# Antibody Fv variants against a Flavobacterium DUF3892 domain-containing protein

Target sequence: MTTHYYITGVWKDNQGRITDVMLHTVNNNGTFQTRGKKNNKKDVIKLIKNGKVIKTLVWDYPGWNLGAVVTYETINNEEYLRSVKDASTKNNLDNSLQMECFLD

Starting Fv: VH: QVQLVQSGAEVKKPGASVKVSCKASGYTFTRFIYHWVRQAPGQGLEWMGYILPLKNQTKYAQNFQDRVTMTRDTSISTAYMELSRLRSDDTAVYYCAREDTFVLPTIGMDYWGQGTTVTVSS VL: DIVMSQSPSSLSASVGDRVTITCKSSQSLYDNLLGVNKLAWYQQKPGKSPKLLIYWASTRESGVPDRFSGSGSGTDFTLTISSLQPEDFATYYCQQSKGPLTFGQGTKLEIK

The two are predicted to dock like this:
Amino acid sequence: MTTHYYITGVWKDNQGRITDVMLHTVNNNGTFQTRGKKNNKKDVIKLIKNGKVIKTLVWDYPGWNLGAVVTYETINNEEYLRSVKDASTKNNLDNSLQMECFLD
Amino acid sequence: QVQLVQSGAEVKKPGASVKVSCKASGYTFTRFIYHWVRQAPGQGLEWMGYILPLKNQTKYAQNFQDRVTMTRDTSISTAYMELSRLRSDDTAVYYCAREDTFVLPTIGMDYWGQGTTVTVSS
Amino acid sequence: DIVMSQSPSSLSASVGDRVTITCKSSQSLYDNLLGVNKLAWYQQKPGKSPKLLIYWASTRESGVPDRFSGSGSGTDFTLTISSLQPEDFATYYCQQSKGPLTFGQGTKLEIK
């Protein structure tokens, strides 16, 4: 399975819901661009719907380790990002994707 | 303009502690990792550890693990390094330096404070 | 910890000379995920803070003159100054970031 993007972190609103992610393009040789782009949640879900493979990178200074595959889930007609390993249910209506949070 | 301004020189006796501050301005403080690096007179650079202010996360070099504490105050964009149980061989210039976290943390330390001289003598 | 060894420890050169400084690591600095070698070069003038010159072994930091270049991969790295200027007399350090950060012992470049 070829990875197309990595996510290194998220932005959240005042309610703790993910609004945006830091998205990095994966090059043809399997390396990735070190400068990411801020992408809103809806655009990321559109990429997933279009068959793009997105994974998280987990912080472990001085580098990042491969994390989990990113997918989405629909709850009450709202779409949420989540990871494959995150099986959180109803009481986590906010977001199931567990990532580094940017404060900006 | 980007600035990292460190606190002034310190003279300490063996067994005391020193706390050096590093105040950032001209950019978003929490976007960066802050490393502390020291240099004894006539010697090379020695990495002491880092703090990531965003997560209040620290990692210390093995030689300093039991004597160093790195902290920060995000409200005043300031990082701190405290070294306890000082010895004469802790006499050095202590630098803070930033590393960008929006580019994966392998670029290096792109901006350094002016250094703080700590002299430990009896 | 990854040990960094620089060579030479010091050298004397004249303005206009081509200078090379080498740095060898005890382990490969290549990062398969990033596709880069996690090696940086710093310049330090007497009484001043270090200044980043090169990162990822060969990428020049902004504002660094093009006479400075880095090369190498894996465990063997070189900093080259193609035409030495008066302001280049300094001590140079390599630094790895593959593991807990370590510096080479430094190379002092003196005027001949």

The target site combines strand residues, including Met22, Leu57, Trp59 and Trp64, with loops spanning Phe32 to Gly36, Tyr61 to Pro62 and Leu97 to Glu100. Numbering is sequential along each chain. All structures and binding outcomes here are predictions, with no experimental measurements behind them.

Each round mutates the incumbent, the best design so far, and only improvements carry forward.

## Round 1

Heavy-chain Leu52 to Glu changes a CDR-H2 residue that grazes target Trp59. Per the model, the mutation probably leaves affinity about the same. The glutamate finds no stable partner, and the leucine may have had little contact to lose.

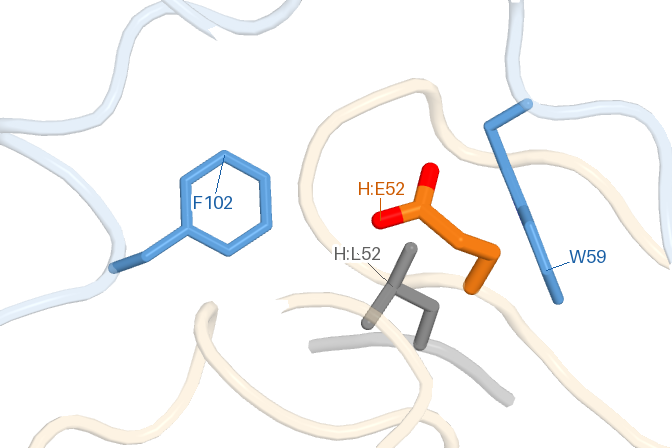
Heavy-chain Leu52 (gray) to Glu (orange), with target Trp59 and Phe102 in blue. In every panel, a dashed line is a polar contact in that particular model; the description keeps to bonds found in a majority of the models.

## Round 2

Heavy-chain Pro105 to Asn alters CDR-H3 where it brushes target Trp64. Scoring suggests essentially unchanged binding. The asparagine skims target Thr34, and new packing of heavy-chain Thr106 on target Tyr61 and Pro62 may offset losses elsewhere.

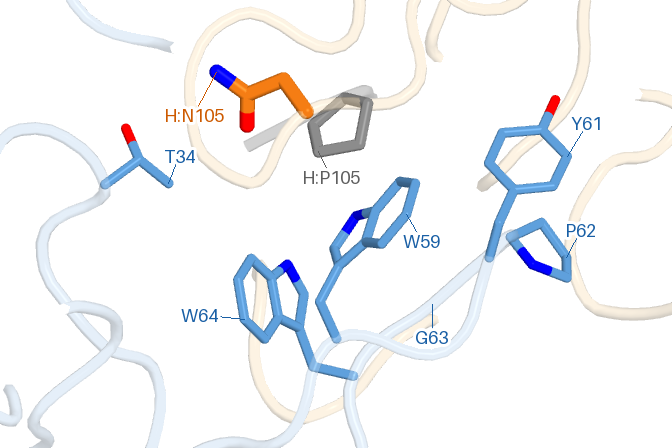
Heavy-chain Pro105 to Asn, with target Thr34, Tyr61, Pro62 and Trp64.

## Round 3

Heavy-chain Tyr50 to Leu and Lys55 to Asn replace CDR-H2 residues that pack against target Tyr61 and salt-bridge target Glu100, respectively. Following these mutations, predicted binding is about the same. The leucine still meets Tyr61, while the asparagine only brushes target Leu97, so the salt bridge seems dispensable.

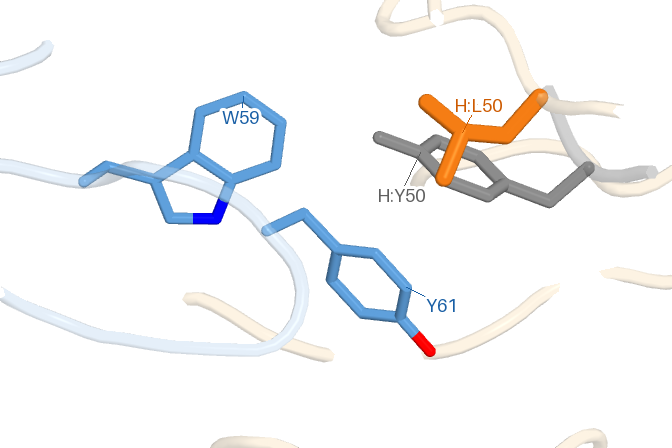
Heavy-chain Tyr50 to Leu, with target Trp59 and Tyr61.

## Round 4

Heavy-chain Leu52 to Phe comes with light-chain Leu33 to Ala in CDR-L1. The first leucine grazes target Trp59, and the second rests on target Tyr6 and Phe32. With both mutations, the binder's predicted hold loosens sharply. The complex cannot be modelled reliably, so contacts offer no explanation.

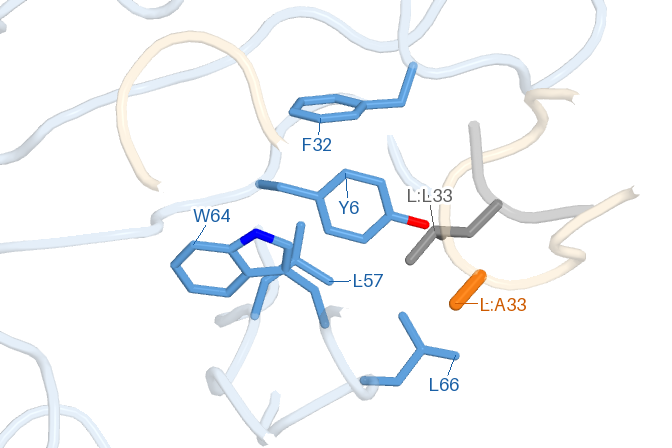
Light-chain Leu33 to Ala, with target Tyr6, Phe32 and Leu66.

## Round 5

Heavy-chain Thr101 to Leu changes a CDR-H3 residue lying against target Trp59. Per the model, this probably boosts affinity, and the variant becomes the incumbent.

The leucine packs against target Trp59 and Trp64, and its backbone hydrogen-bonds to Trp64. Nearby, heavy-chain Phe102 gains packing on target Met22 and a backbone hydrogen bond with target Gly36, while heavy-chain Leu104 reaches target Thr8. A larger, nonpolar side chain likely suits the two indole rings and helps seat the whole loop.

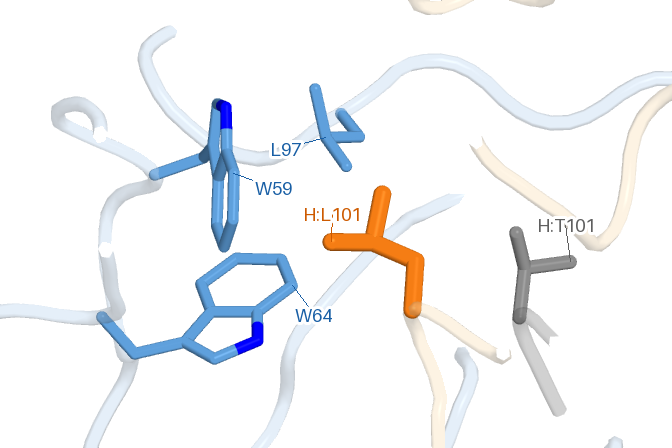
Heavy-chain Thr101 to Leu, with target Trp59, Trp64 and Leu97.

## Round 6

Light-chain Leu34 to Tyr and Gly35 to Asp alter CDR-L1. Both original residues skim target Thr31, and the leucine also brushes target Phe32. Scoring suggests poorer binding. The tyrosine packs against Phe32 and hydrogen-bonds to the backbone of target Trp64, but the aspartate lacks a steady partner. Light-chain Leu33 also leaves target Asn65 and Leu66, which may outweigh the gains.

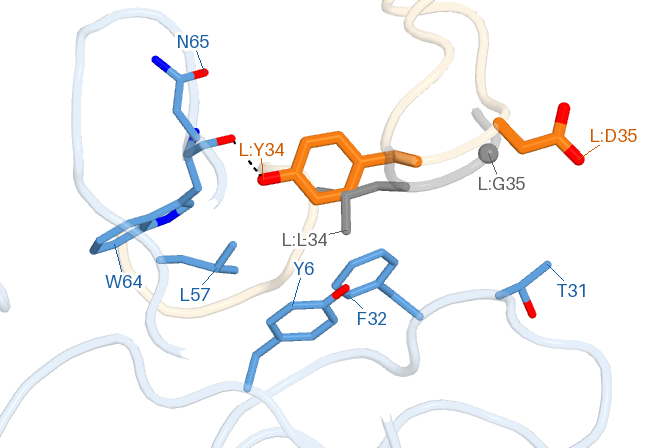
Light-chain Leu34 to Tyr and Gly35 to Asp, with target Thr31, Phe32 and Trp64.

## Round 7

Heavy-chain Ile33 to Phe, in CDR-H1, accompanies light-chain Leu33 to Arg. The isoleucine contacts target Trp59, and the leucine target Asn65 and Leu66. Following the pair, predicted binding is reduced. The phenylalanine keeps Trp59, whereas the arginine exchanges packing for a hydrogen bond to the backbone of target Trp64. That may be a poor trade, though neither mutation is tested alone.

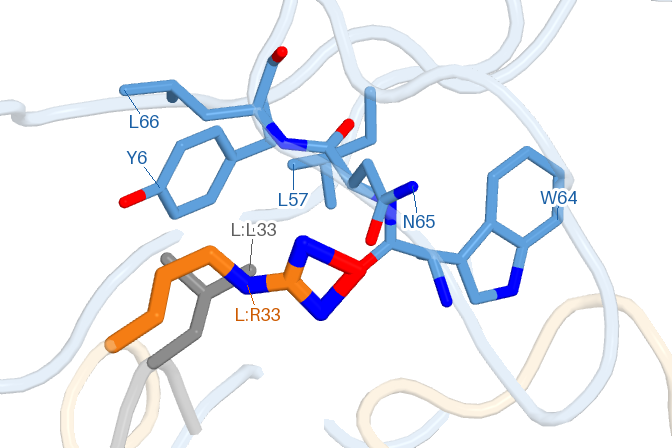
Light-chain Leu33 to Arg, with target Trp64, Asn65 and Leu66.

## Round 8

Heavy-chain Asp100 to Ser changes the CDR-H3 salt-bridge partner of target Arg35. Light-chain Gly99 to Pro changes a CDR-L3 residue grazing target Tyr61 and Pro62. With these mutations, the modelled hold loosens. The proline packs against both rings, but the serine makes no lasting contact, so the lost charge pair is a plausible cause.

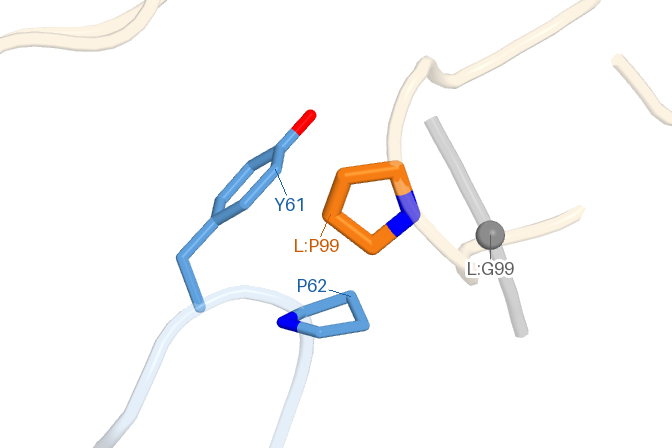
Light-chain Gly99 to Pro, with target Tyr61 and Pro62 and the old binder overlaid on the new pose.

## Round 9

Light-chain Trp56 to Ser and Pro100 to Leu replace a CDR-L2 contact with target Gln33 and a faint CDR-L3 contact with target Tyr61 and Pro62. Per the model, affinity probably stays about level. The serine loses Gln33, but the leucine settles against Tyr61, perhaps compensating.

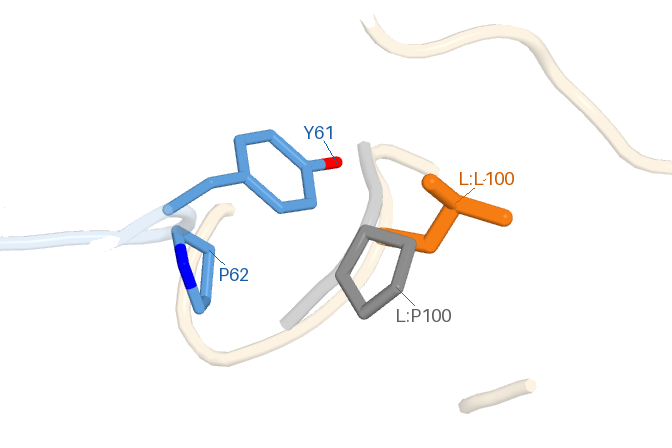
Light-chain Pro100 to Leu, with target Tyr61 and Pro62.

## Round 10

Heavy-chain Gln57 to Tyr, in CDR-H2, joins light-chain Leu101 to Val, in CDR-L3. The glutamine hydrogen-bonds to target Trp59, and the leucine lies against target Tyr61. Scoring suggests roughly unchanged binding. The new tyrosine has no stable contact and the valine scarcely reaches Tyr61, so neither original interaction appears essential.

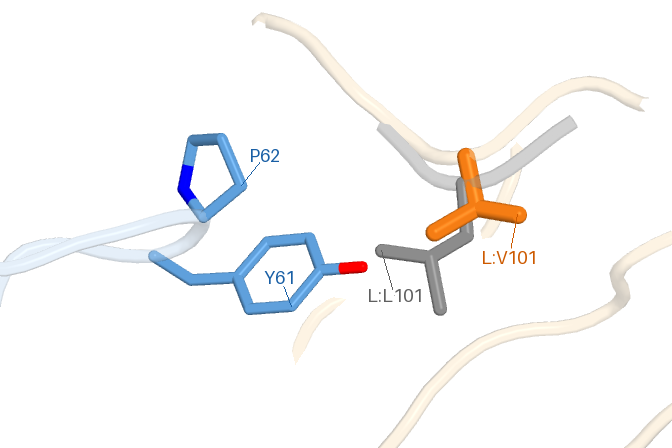
Light-chain Leu101 to Val, with target Tyr61 and Pro62.

## Round 11

Heavy-chain Leu54 to Lys and Phe102 to Gln alter CDR-H2 and CDR-H3. The leucine touches target Glu100, while the phenylalanine packs among target Thr8, Met22 and Trp64 and pairs its backbone with target Gly36. Following these mutations, computed binding is reduced.

The lysine contacts target Cys101, Phe102 and Leu103. The glutamine keeps Met22 and Gly36 and reaches Leu103, but both it and heavy-chain Leu101 lose Trp64. A polar amide probably fills this largely hydrophobic patch less well than a ring.

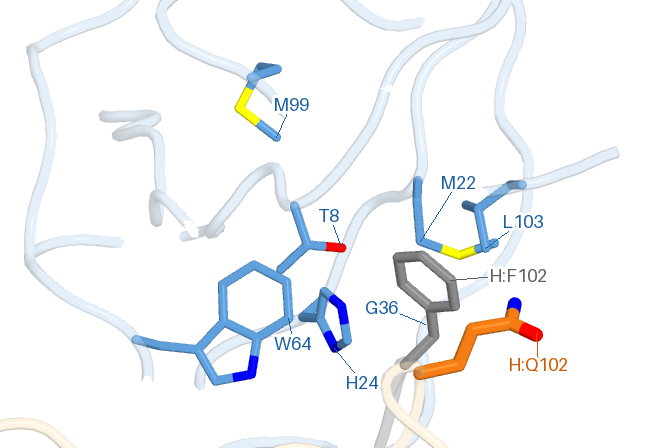
Heavy-chain Phe102 to Gln, with target Thr8, Met22, Gly36 and Trp64.

## Round 12

Heavy-chain Lys55 to Ile and Val103 to Ile replace a lysine that now has no steady partner and a CDR-H3 valine resting on target Arg35. With both, the predicted hold tightens, giving a new incumbent. Heavy-chain Ile103 keeps Arg35, while heavy-chain Ile55 and Leu54 both gain target Leu97. Better hydrophobic coverage is a likely reason, although the two contributions cannot be separated.

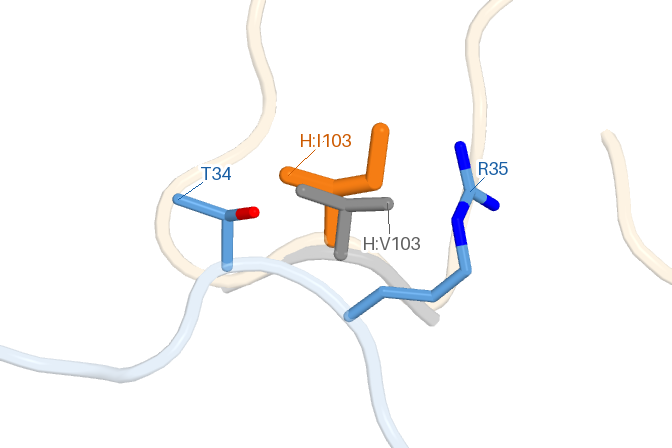
Heavy-chain Val103 to Ile, with target Thr34 and Arg35.

## Round 13

Heavy-chain Phe102 to Val and Ile103 to Trp change neighbors in CDR-H3. The phenylalanine packs among target Thr8, Met22, Trp64, Leu97 and Met99, and the isoleucine against target Arg35. Per the model, the pair probably lowers affinity.

The valine keeps Met22 and the backbone bond to target Gly36, but trades the other partners for packing on target Arg35, Gly36 and Phe102. The tryptophan covers target Thr34 and Arg35, and heavy-chain Asp100 loses its salt bridge. Either that loss or the missing phenyl ring could be responsible.

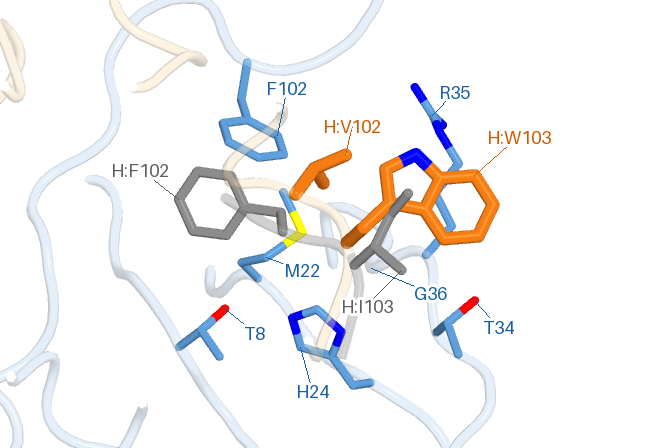
Heavy-chain Phe102 to Val and Ile103 to Trp, with target Met22, Thr34, Arg35 and Gly36.

## Round 14

Heavy-chain Asp100 to Gln and Pro105 to Trp replace the charged partner of target Arg35 and a proline grazing target Phe32. Scoring suggests poorer binding. The glutamine has no steady contact, the tryptophan only skims target Trp59 and Trp64, and the binder shifts position. Lost charge and added bulk may both contribute.

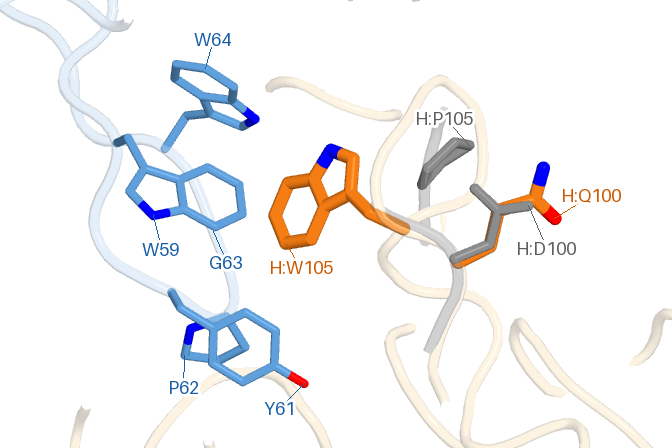
Heavy-chain Pro105 to Trp and Asp100 to Gln, with target Trp59, Tyr61 and Trp64 and the old binder overlaid on the new pose.

## Round 15

Heavy-chain Tyr50 to Val changes a residue packed against target Tyr61. Following the mutation, predicted binding is essentially unaltered. The valine retains that contact, joined by heavy-chain Ile33 and His35. As with leucine in round 3, a smaller nonpolar side chain seems sufficient.

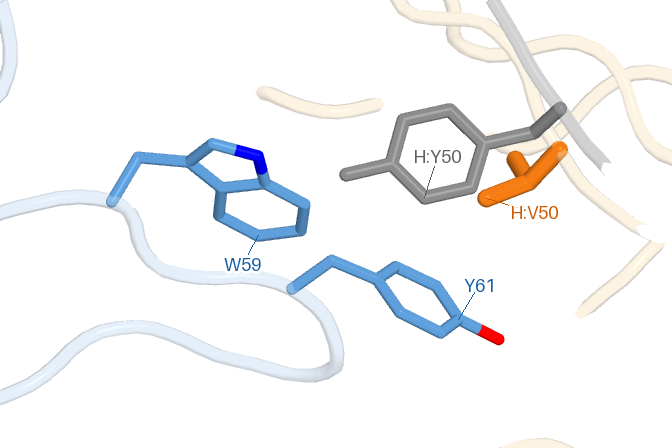
Heavy-chain Tyr50 to Val, with target Trp59 and Tyr61.

## Round 16

Heavy-chain Leu52 to Thr changes a residue that brushes target Trp59. With it, the modelled hold loosens greatly. The threonine still brushes Trp59, while heavy-chain Thr30 loses target Phe102 and heavy-chain Leu54 loses target Met99. These changes do not explain so large a drop, especially as the starting design tolerates glutamate here.

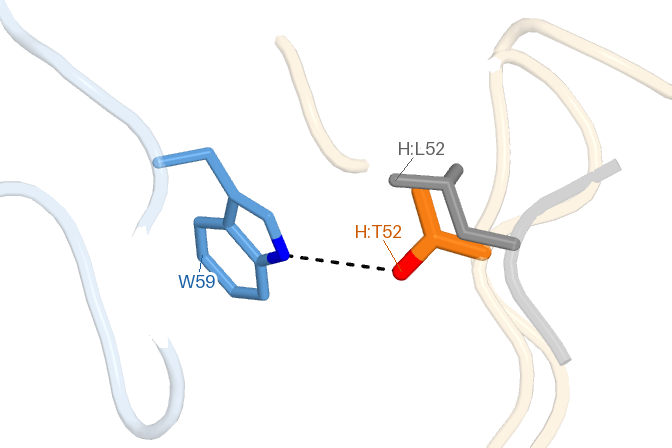
Heavy-chain Leu52 to Thr, with target Trp59.

## Round 17

Heavy-chain Asp100 to Glu comes with light-chain Leu34 to Phe. The aspartate salt-bridges target Arg35, and the leucine rests on target Phe32. Per the model, the pair probably boosts affinity, and it is kept.

The glutamate preserves the bridge and adds packing against Arg35, while the phenylalanine spans target Phe32, Leu57 and Trp64. Each extends its reach while keeping its charge or hydrophobicity, so either or both may help.

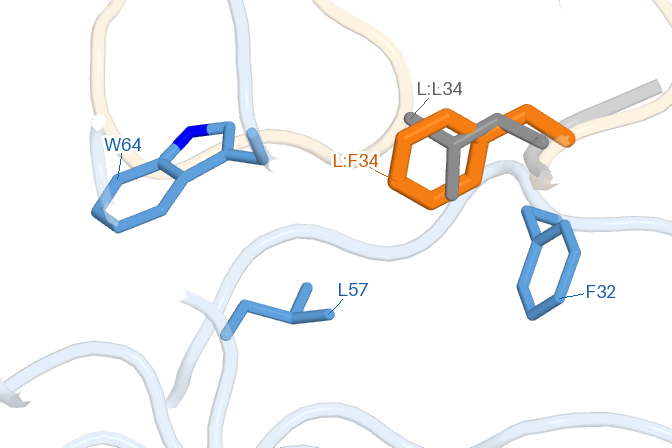
Light-chain Leu34 to Phe, with target Phe32, Leu57 and Trp64.

## The best design

The round 17 variant is best overall, with far better predicted binding than the start. It carries heavy-chain Asp100 to Glu, Thr101 to Leu, Val103 to Ile and Lys55 to Ile, plus light-chain Leu34 to Phe.

Final Fv: VH: QVQLVQSGAEVKKPGASVKVSCKASGYTFTRFIYHWVRQAPGQGLEWMGYILPLINQTKYAQNFQDRVTMTRDTSISTAYMELSRLRSDDTAVYYCAREELFILPTIGMDYWGQGTTVTVSS VL: DIVMSQSPSSLSASVGDRVTITCKSSQSLYDNLFGVNKLAWYQQKPGKSPKLLIYWASTRESGVPDRFSGSGSGTDFTLTISSLQPEDFATYYCQQSKGPLTFGQGTKLEIK

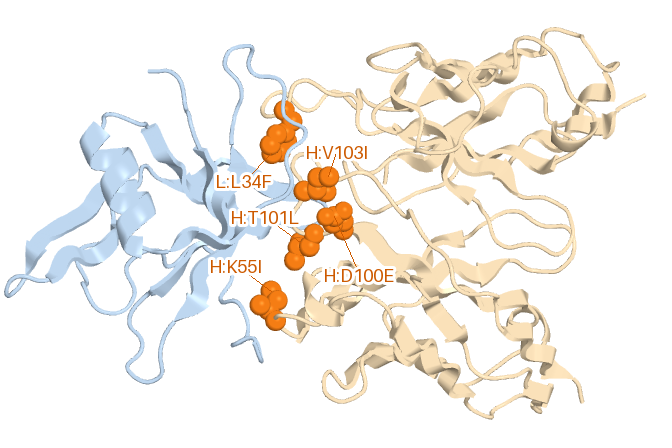
The final complex, with the target pale blue, the binder pale orange and side chains that differ from the start as orange spheres.

## What the target wants

The predictions favor an interface built around heavy-chain CDR-H3: an acid at 100 for target Arg35, isoleucine beside it at 103, leucine at 101 against target Trp59 and Trp64, and phenylalanine at 102 among target Met22, Trp64, Leu97 and Met99. Heavy-chain Leu104, never varied, adds broad packing and backbone hydrogen bonds to target Gln33 and Thr34.

Around this core, they favor nonpolar side chains: heavy-chain Leu54 and Ile55 over target Leu97, light-chain Leu33 against target Asn65 and Leu66, and light-chain Phe34 across target Phe32, Leu57 and Trp64. Heavy-chain positions 50 and 57 appear more forgiving.

The predictions argue against threonine at heavy-chain 52 and, on evidence from paired mutations only, against neutralizing heavy-chain 100, removing the ring at heavy-chain 102, or placing charge at heavy-chain 54 or light-chain 33 and 35.